Researcher: The target is Pentatricopeptide repeat-containing protein At5g15300-like, from Petrosaviidae.

Target sequence: MIRKSRRKREHAEIWPWCRSLRALRQIHGLMVVRGFLSDPSTLRELIFCSAISIPFAMPYALQLFDQIPHPDLFIWNTVIRGAAHTATPLDAVSLFSRMELSGARPNKLTFPFLLRACTKLSSPFLGSQFHSKILKLG

Starting antibody Fv, with heavy (HC) and light (LC) chains each numbered sequentially: VH: QVQLQESGPGLVAPSQSLSITCTVSGFLRIYSNVNWVRQPPGKGLEWLGMIIVLEFGDYNSALKSRLSISKDNSKSQVFLKMNSLHTDDTARYYCARVVNSKTRYWGQGTTLTVSS VL: DIVLTQSPASLSASVGETVTITCRASGNIRKYLAWYQQKQGKSPQLLVYYASKLADGVPSRFSGSGSGTQYSLKINSLQPEDFGSYYCQHFYSLPSTFGGGTKLEIK

Backbone model:
């Protein structure tokens, strides 16, 4: 219906404004009170803003992520990517272990940032383990 | 079916502190964020605040120096804490949850009386 | 903070009449406004969201309208079960705030 396009356009237009932790907190609170967290795309946007777009907001991303009962593959890959770019890239490896224990299946997009994390950790052993998992994906 | 149940002390003396618990059942995962609202006897509704993530919430501007909201995700509980109670804090206290734009749940509320 | 001013504060009407309750915002809230009905001793119930959309199960005699700073709730053909208090609430910015309420009584 034509009416839905205006509301969706306003929803979509808010995310470019999500450029600071202050803005993220305000946008997140508005998504809660307006009831938009029931939309999976809202969760993806909040995770992307906090894990990727905003410097030093990875702790916020992890708090949100820990409250998502069934994260989709985009969300898993996004938090792994974000963790790999922090000062503690071992967190990306830990998140991957949680992904596997949860029963979520990694894809080809999961591993490039894990390999980058292994390089930062100077761990050729972990790197070879992830290379082997990539080959098994075929 | 989502249910919200408020529980609190019922009667508290002035200058004391309040803790009211909202227990959320049904869909217990993400979106257990609740809003707190109160209503003094014979008066209107007043929004008190909510917690968004463990380290960040938003509060009623006039009350925020006395309010804190916290949650325990493992027990699906949200806590409203208020310090330095006045008799004006006598009210029915509700927790309410916004599931989506058209679906909002309210607890039955719990009455707090602040009296000596 | 956005202040919502409801009018009238109280209203008496007969069954079958049409009534209108208004809610004025101190700034543009872009239709992020809900209406609630609260019966004596009960929790509030959502009637209208996004200024004009009816919540599930709400009779079609209720309608909401408005934009910008001016919003209205209209009840056509007032029924005995419509007595109670009515509140508007905005979701445009934080903190969210309620209007002062409108008490609807039967003549």
């Amino acid at each position: 219906m034509i009416r839905k396009s205006r509301r969706k356009r306003e929803h979509a237009e808010i995310w470019p404004w999500c450029r600071s932790l202050r803005a993220l907190r305000q946008i997140h609170g508005l998504m809660v009170v307006r009831g938009f967290l029931s939309d999976p795309s809202t969760l993806r946007e909040l995770i992307f803003c906090s894990a990727i777009s905003i410097p030093f907001a990875m702790p916020y991303a992890l708090q949100l992520f820990d409250q998502i009962p069934h994260p989709d593959l985009f969300i898993w890959n996004t938090v792994i990517r974000g963790a790999a770019h922090t000062a503690t890239p071992l967190d990306a490896v830990s998140l991957f272990s949680r992904m596997e224990l949860s029963g979520a299946r990694p894809n080809k997009l999961t591993f490039p940032f894990l390999l980058r994390a292994c390089t930062k950790l100077s761990s050729p052993f972990l790197g070879s383990q992830f290379h082997s998992k990539i080959l098994k994906l075929g | 079916q989502v249910q919200l149940q408020e529980s609190g002390p019922g009667l508290v003396a002035p200058s004391q502190s309040l803790s009211i618990t909202c227990t959320v059942s049904g869909f217990l995962r993400i979106y257990s964020n609740v809003n707190w609202v109160r209503q003094p006897p014979g008066k209107g509704l007043e929004w008190l605040g909510m917690i968004i993530v463990l380290e960040f919430g938003d509060y009623n501007s006039a009350l925020k120096s006395r309010l804190s909201i916290s949650k325990d995700n493992s027990k699906s509980q949200v806590f409203l804490k208020m310090n330095s109670l006045h008799t004006d804090d006598t009210a029915r206290y509700y927790c309410a949850r916004v599931v989506n734009s058209k679906t909002r749940y309210w607890g039955q509320g719990t009455t707090l009386t602040v009296s000596s | 903070d956005i202040v919502l001013t409801q009018s009238p504060a109280s209203l008496s009407a007969s069954v079958g009449e049409t009534v209108t309750i208004t809610c004025r915002a101190s700034g543009n809230i872009r239709k992020y406004l809900a209406w609630y009905q609260q019966k004596q001793g009960k929790s509030p119930q959502l009637l209208v969201y996004y200024a004009s959309k009816l919540a599930d199960g709400v009779p079609s005699r209720f309608s909401g309208s408005g934009s910008g700073t001016q919003y209205s709730l209209k009840i056509n053909s007032l029924q005995p079960e419509d007595f109670g208090s009515y509140y508007c609430q905005h979701f445009y910015s934080l903190p969210s705030t309620f209007g002062g309420g409108t008490k609807l009584e039967i003549k």

Modeller: All structures and outcomes here are predictions, and none comes from an experiment.

Researcher: The first variant is HC I52L, where the isoleucine lies against target His28 and Gly29. What is the expected outcome?

Modeller: Binding is likely improved, and this becomes the template. Leucine keeps both contacts and adds target Arg25. Branching farther from the backbone probably suits this helix face.

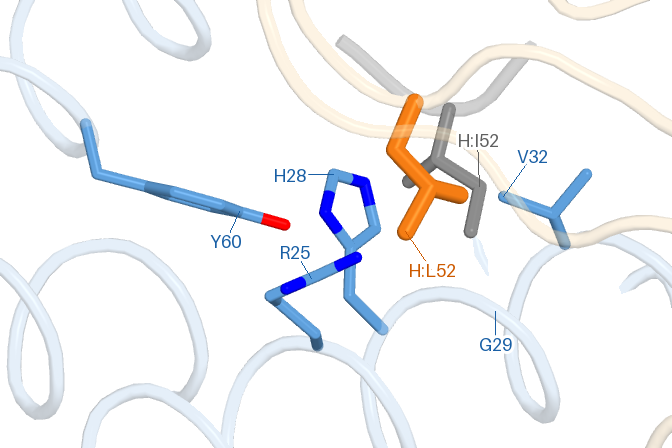
HC I52L by target Arg25, His28 and Gly29, with the old side chain gray, the new one orange and target residues blue. Only one of the repeated predictions is pictured each time, with dashes for its possible hydrogen bonds; the text counts only contacts that most of the models share.

Researcher: HC Y31R replaces a tyrosine touching target Leu37, Leu43 and Gln67. Does it leave binding unchanged?

Modeller: No, predicted binding drops sharply, with no reliable pose. In this template, the ring may provide hydrophobic contact that a charged side chain cannot replace.

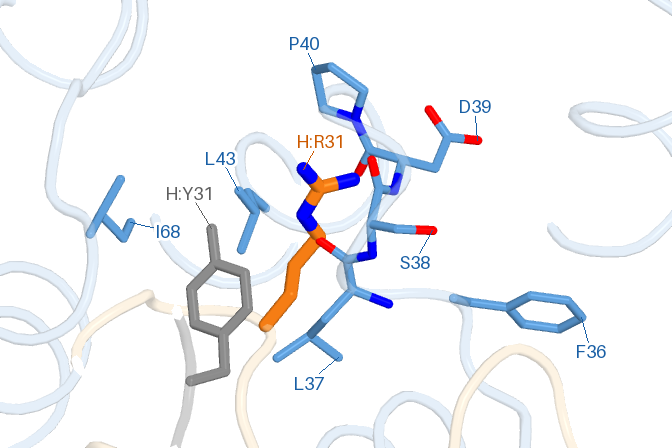
HC Y31R laid onto the earlier pose, near target Leu37 and Leu43.

Researcher: HC Asn35 only grazes target Val33. Does HC N35K make the association less stable?

Modeller: Yes, far less in the prediction, and the complex becomes uncertain. A long, charged lysine probably fits poorly beside that valine.

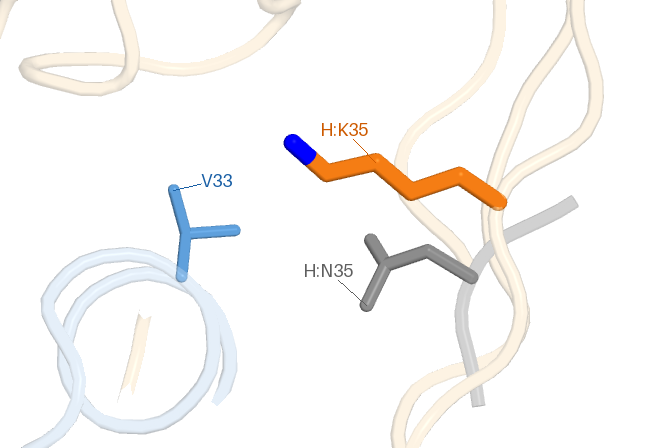
HC N35K beside target Val33.

Researcher: Next is HC N33D/N35H with LC F91Y. The asparagines respectively touch target Val32 and skim Val33, while the phenylalanine contacts Val33 and bonds to Arg34 through its backbone. Does the hold strengthen?

Modeller: No, modelled binding gets much weaker, without a dependable pose. Added charge or bulk near the target valines could be responsible, but no single substitution can be blamed.

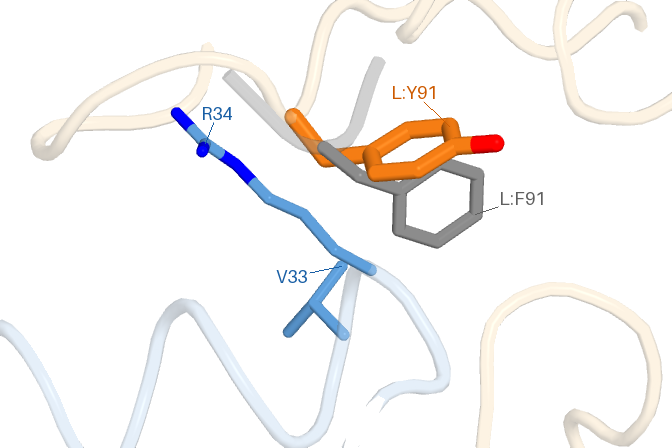
LC F91Y beside target Val33 and Arg34.

Researcher: LC Leu94 rests on target Gly29 and Val33. What is expected of LC L94Y?

Modeller: Binding is likely severely impaired, and no convincing arrangement emerges. Leucine sits close to the helix there, so a tyrosine ring may be too large.

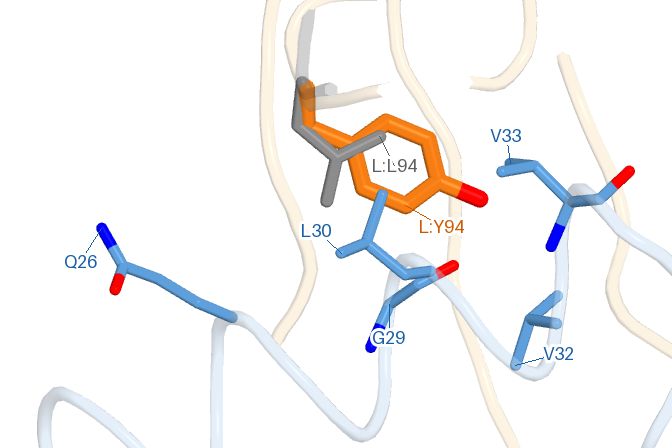
LC L94Y laid onto the earlier pose, near target Gly29, Leu30 and Val33.

Researcher: LC Ser93 brushes target Leu30. Does LC S93V leave binding unchanged?

Modeller: Yes, essentially, by prediction, so the template stays. Valine only skims target Gln26 and Leu30, apparently too peripheral to matter.

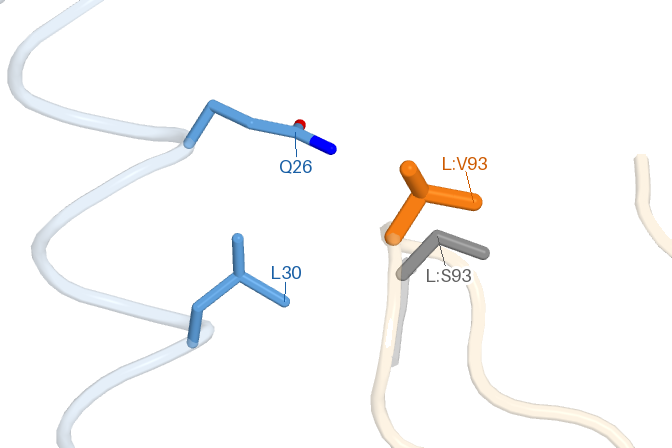
LC S93V near target Gln26 and Leu30.

Researcher: In HC E55N/S101P, the glutamate lightly touches target Gln63 and the serine hydrogen-bonds to the backbone of target Arg34. Is the association less stable?

Modeller: No, it is predicted to be more stable, and both substitutions enter the template. HC Asn55 makes no lasting contact, but HC Pro101 meets target Phe36 and HC Val98 gains target Val33 and Gly35. HC Tyr31 leaves target Leu37 and Leu43. The new nonpolar contacts may outweigh the losses, though neither substitution is isolated.

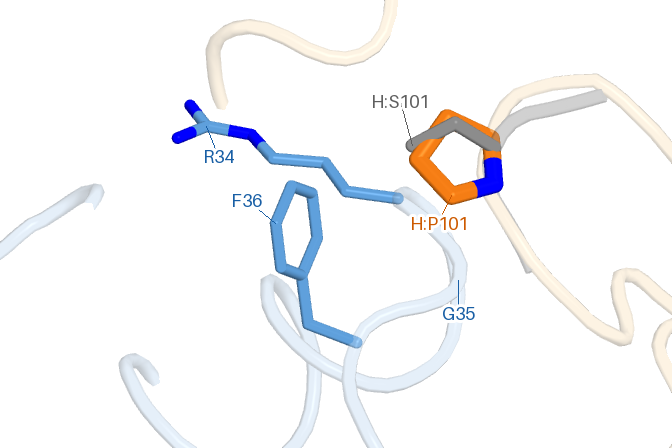
HC S101P beside target Arg34, Gly35 and Phe36.

Researcher: HC Leu52 contacts target Arg25, His28 and Gly29, with a backbone bond to Gln67. HC Phe56 covers target Leu21, Arg25 and Tyr60. Does HC L52M/F56L strengthen the hold?

Modeller: No, computed binding gets much weaker. Methionine trades target Arg25 for Val32 and loses the bond, while the new leucine scarcely reaches Arg25. Backbone bonds from HC Leu54 and Gly57 also vanish. Losing the broad ring may loosen the whole loop, though methionine could contribute.

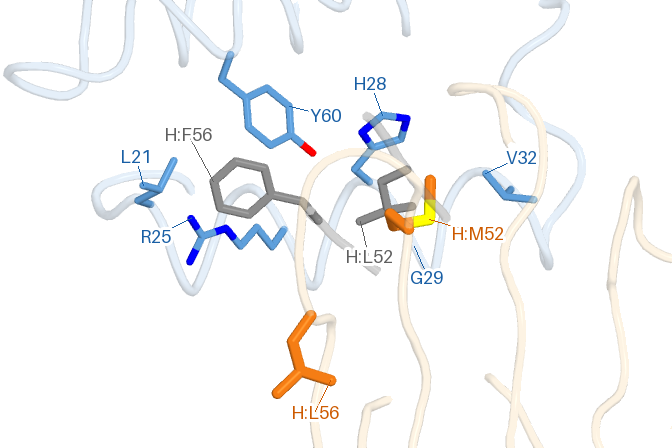
HC L52M/F56L among target Leu21, Arg25, His28 and Tyr60.

Researcher: HC Asn100 has glancing contacts with target Arg34, Gly35 and Ser38. What is expected of HC N100S?

Modeller: Binding is likely comparable, and the template is unchanged. Serine still brushes the first two, suggesting this side chain contributes little.

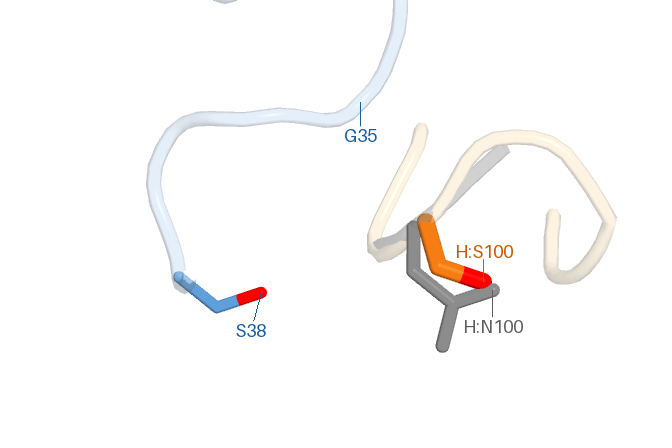
HC N100S near target Gly35 and Ser38.

Researcher: Now HC Y31R with LC Y50R/F91L. Here HC Tyr31 just grazes target Pro69, LC Tyr50 has no stable contact, and LC Phe91 touches target Val33 and bonds to Arg34. Is binding unchanged?

Modeller: No, predicted binding goes up, making this the template. HC Arg31 contacts target Pro69 and pairs backbone to backbone with Gln67. LC Arg50 forms a salt bridge with target Glu10, and LC Leu91 preserves the phenylalanine's contacts. HC Arg29 also gains target Ser38 and Pro40.

The credit cannot be divided. HC Y31R may be tolerated now because the tyrosine had already left the target leucines.

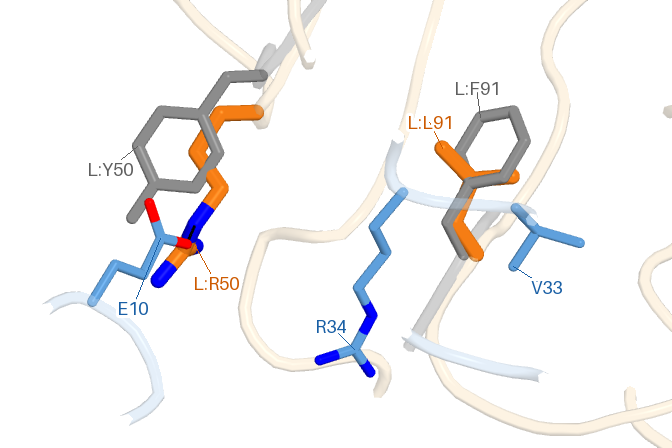
LC Y50R/F91L with target Glu10, Val33 and Arg34.

Researcher: HC Leu28 skims target Pro69. HC Arg29 touches target Ser38, Pro40 and Leu43, bonding to the Ser38 backbone. Does HC L28G/R29K make the association less stable?

Modeller: No, modelled stability is about the same, and the template stays. Glycine has no steady partner, lysine only brushes target Gln67 and Pro69, and HC Ile30 loses contacts too. The contacts don't explain why this costs so little.

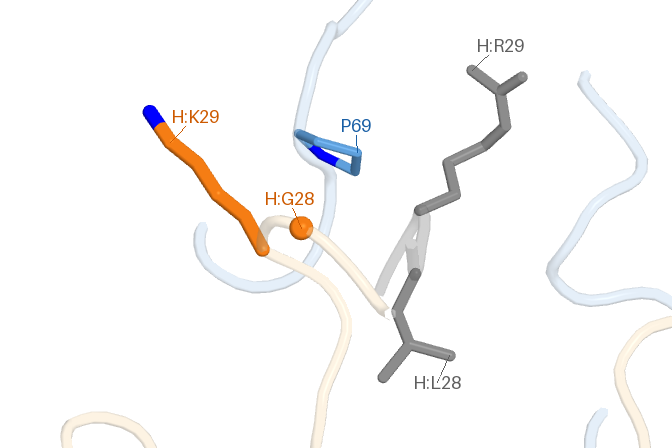
HC L28G/R29K near target Pro69, with the old binder laid onto the new pose.

Researcher: Consider HC L52D/P101A with LC Y32F. The leucine lies along target Arg25, His28 and Gly29, and the proline on Phe36. The tyrosine contacts target Arg34 and hydrogen-bonds to His11. Does the hold strengthen?

Modeller: No, binding is predicted to weaken. Aspartate hydrogen-bonds to target His28 but gives up the leucine's other contacts. Alanine retains target Phe36, while phenylalanine keeps Arg34 but lacks the hydroxyl for His11. Reduced nonpolar coverage or that missing bond could each contribute.

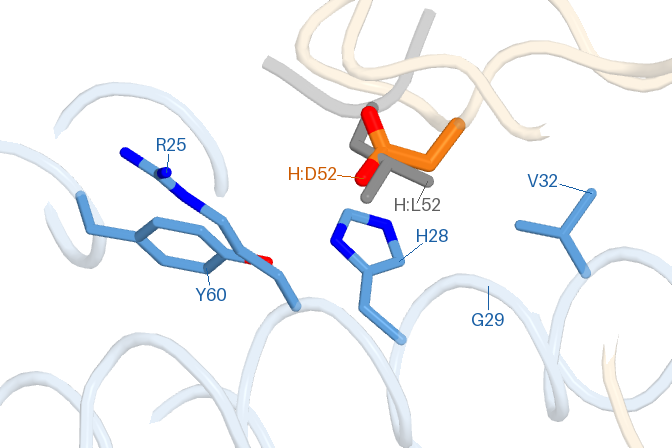
HC L52D by target Arg25, His28 and Gly29.

Researcher: HC Val53 sits against target Tyr60, Gln63 and Leu64, and HC Val98 against target Val33 and Gly35. What is expected of HC V53M/V98L?

Modeller: Binding is likely impaired. Methionine adds target His28, but leucine loses both contacts and merely grazes Val32. HC Arg29 also loses contacts. One or both sites may prefer a compact side chain.

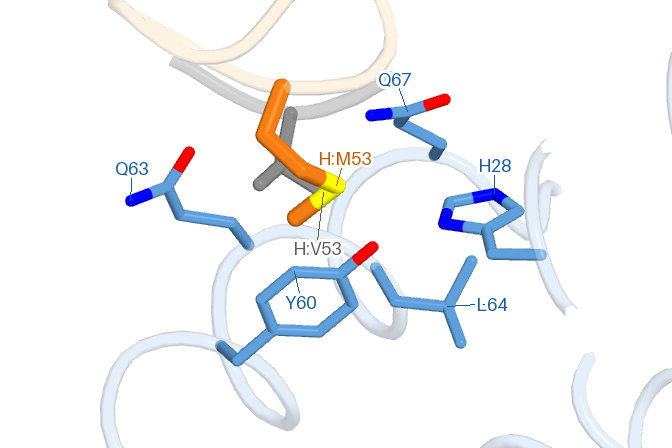
HC V53M among target His28, Tyr60, Gln63 and Leu64.

Researcher: LC Tyr92 bonds to target Arg34 through its backbone. Does LC Y92D leave binding unchanged?

Modeller: Yes, predicted binding is about level, so it is not adopted. The bond survives, presumably because it needs no particular side chain. HC Arg29 loses target Ser38 and Pro40 without evident cost.

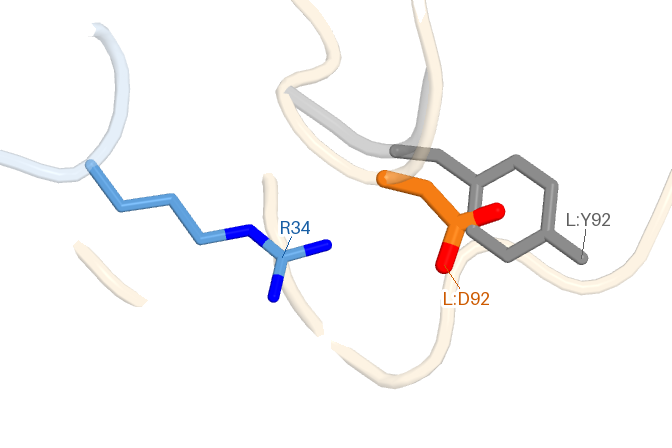
LC Y92D beside target Arg34.

Researcher: Take HC L28S/V53P with LC R50Y. The leucine skims target Pro69, the valine contacts Tyr60, Gln63 and Leu64, and the arginine pairs with Glu10. Is the association less stable?

Modeller: No, computed stability is similar, and the template stands. Serine and tyrosine make no lasting contact, while proline touches target His28 and Tyr60. The salt bridge seems dispensable, although HC Leu54 gaining target Pro59 and Tyr60 may compensate.

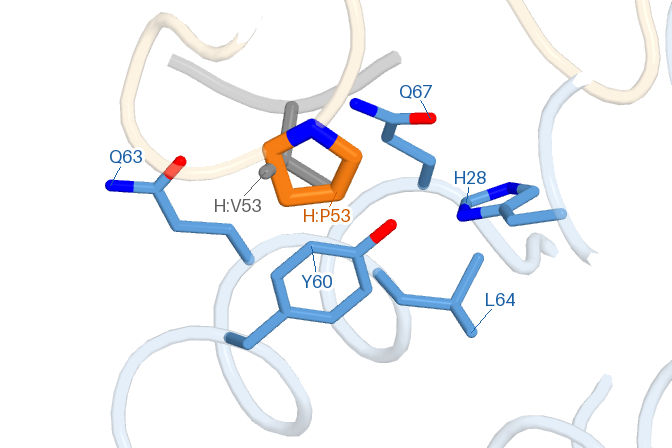
HC V53P near target His28, Tyr60, Gln63 and Leu64.

Researcher: Which design is best overall?

Modeller: The one carrying HC Y31R/I52L/E55N/S101P and LC Y50R/F91L. It has a confidently modelled interface and is predicted to bind far better than the start.

Its sequence: VH: QVQLQESGPGLVAPSQSLSITCTVSGFLRIRSNVNWVRQPPGKGLEWLGMILVLNFGDYNSALKSRLSISKDNSKSQVFLKMNSLHTDDTARYYCARVVNPKTRYWGQGTTLTVSS VL: DIVLTQSPASLSASVGETVTITCRASGNIRKYLAWYQQKQGKSPQLLVYRASKLADGVPSRFSGSGSGTQYSLKINSLQPEDFGSYYCQHLYSLPSTFGGGTKLEIK

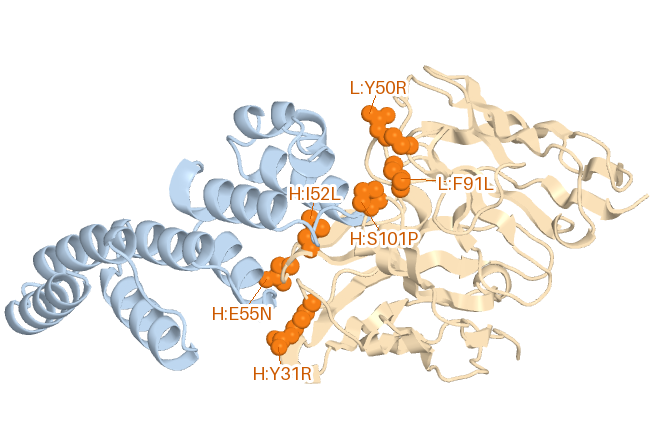
The final complex, with the target pale blue, the binder pale orange and side chains differing from the start as orange spheres.

Researcher: What does this target want from a binder?

Modeller: The predictions favor close nonpolar coverage of the target helix from Arg25 to Val33, using HC Leu52, Met50 and Phe56 and LC Leu91 and Leu94. Only HC Leu52 is an individually demonstrated gain in the models. They also favor compact HC Val53 by target Tyr60, and HC Val98 and Pro101 along target Val33 to Phe36. Backbone bonds to target Arg34, Gln63 and Gln67 surround that core.

LC 92 and 93 and HC 28, 29 and 100 appear tolerant, while HC 31 depends on its surroundings. The predictions argue against lysine at HC 35 and tyrosine at LC 94 and, less certainly, against charge at HC 52, a smaller residue at HC 56 or a larger one at HC 98.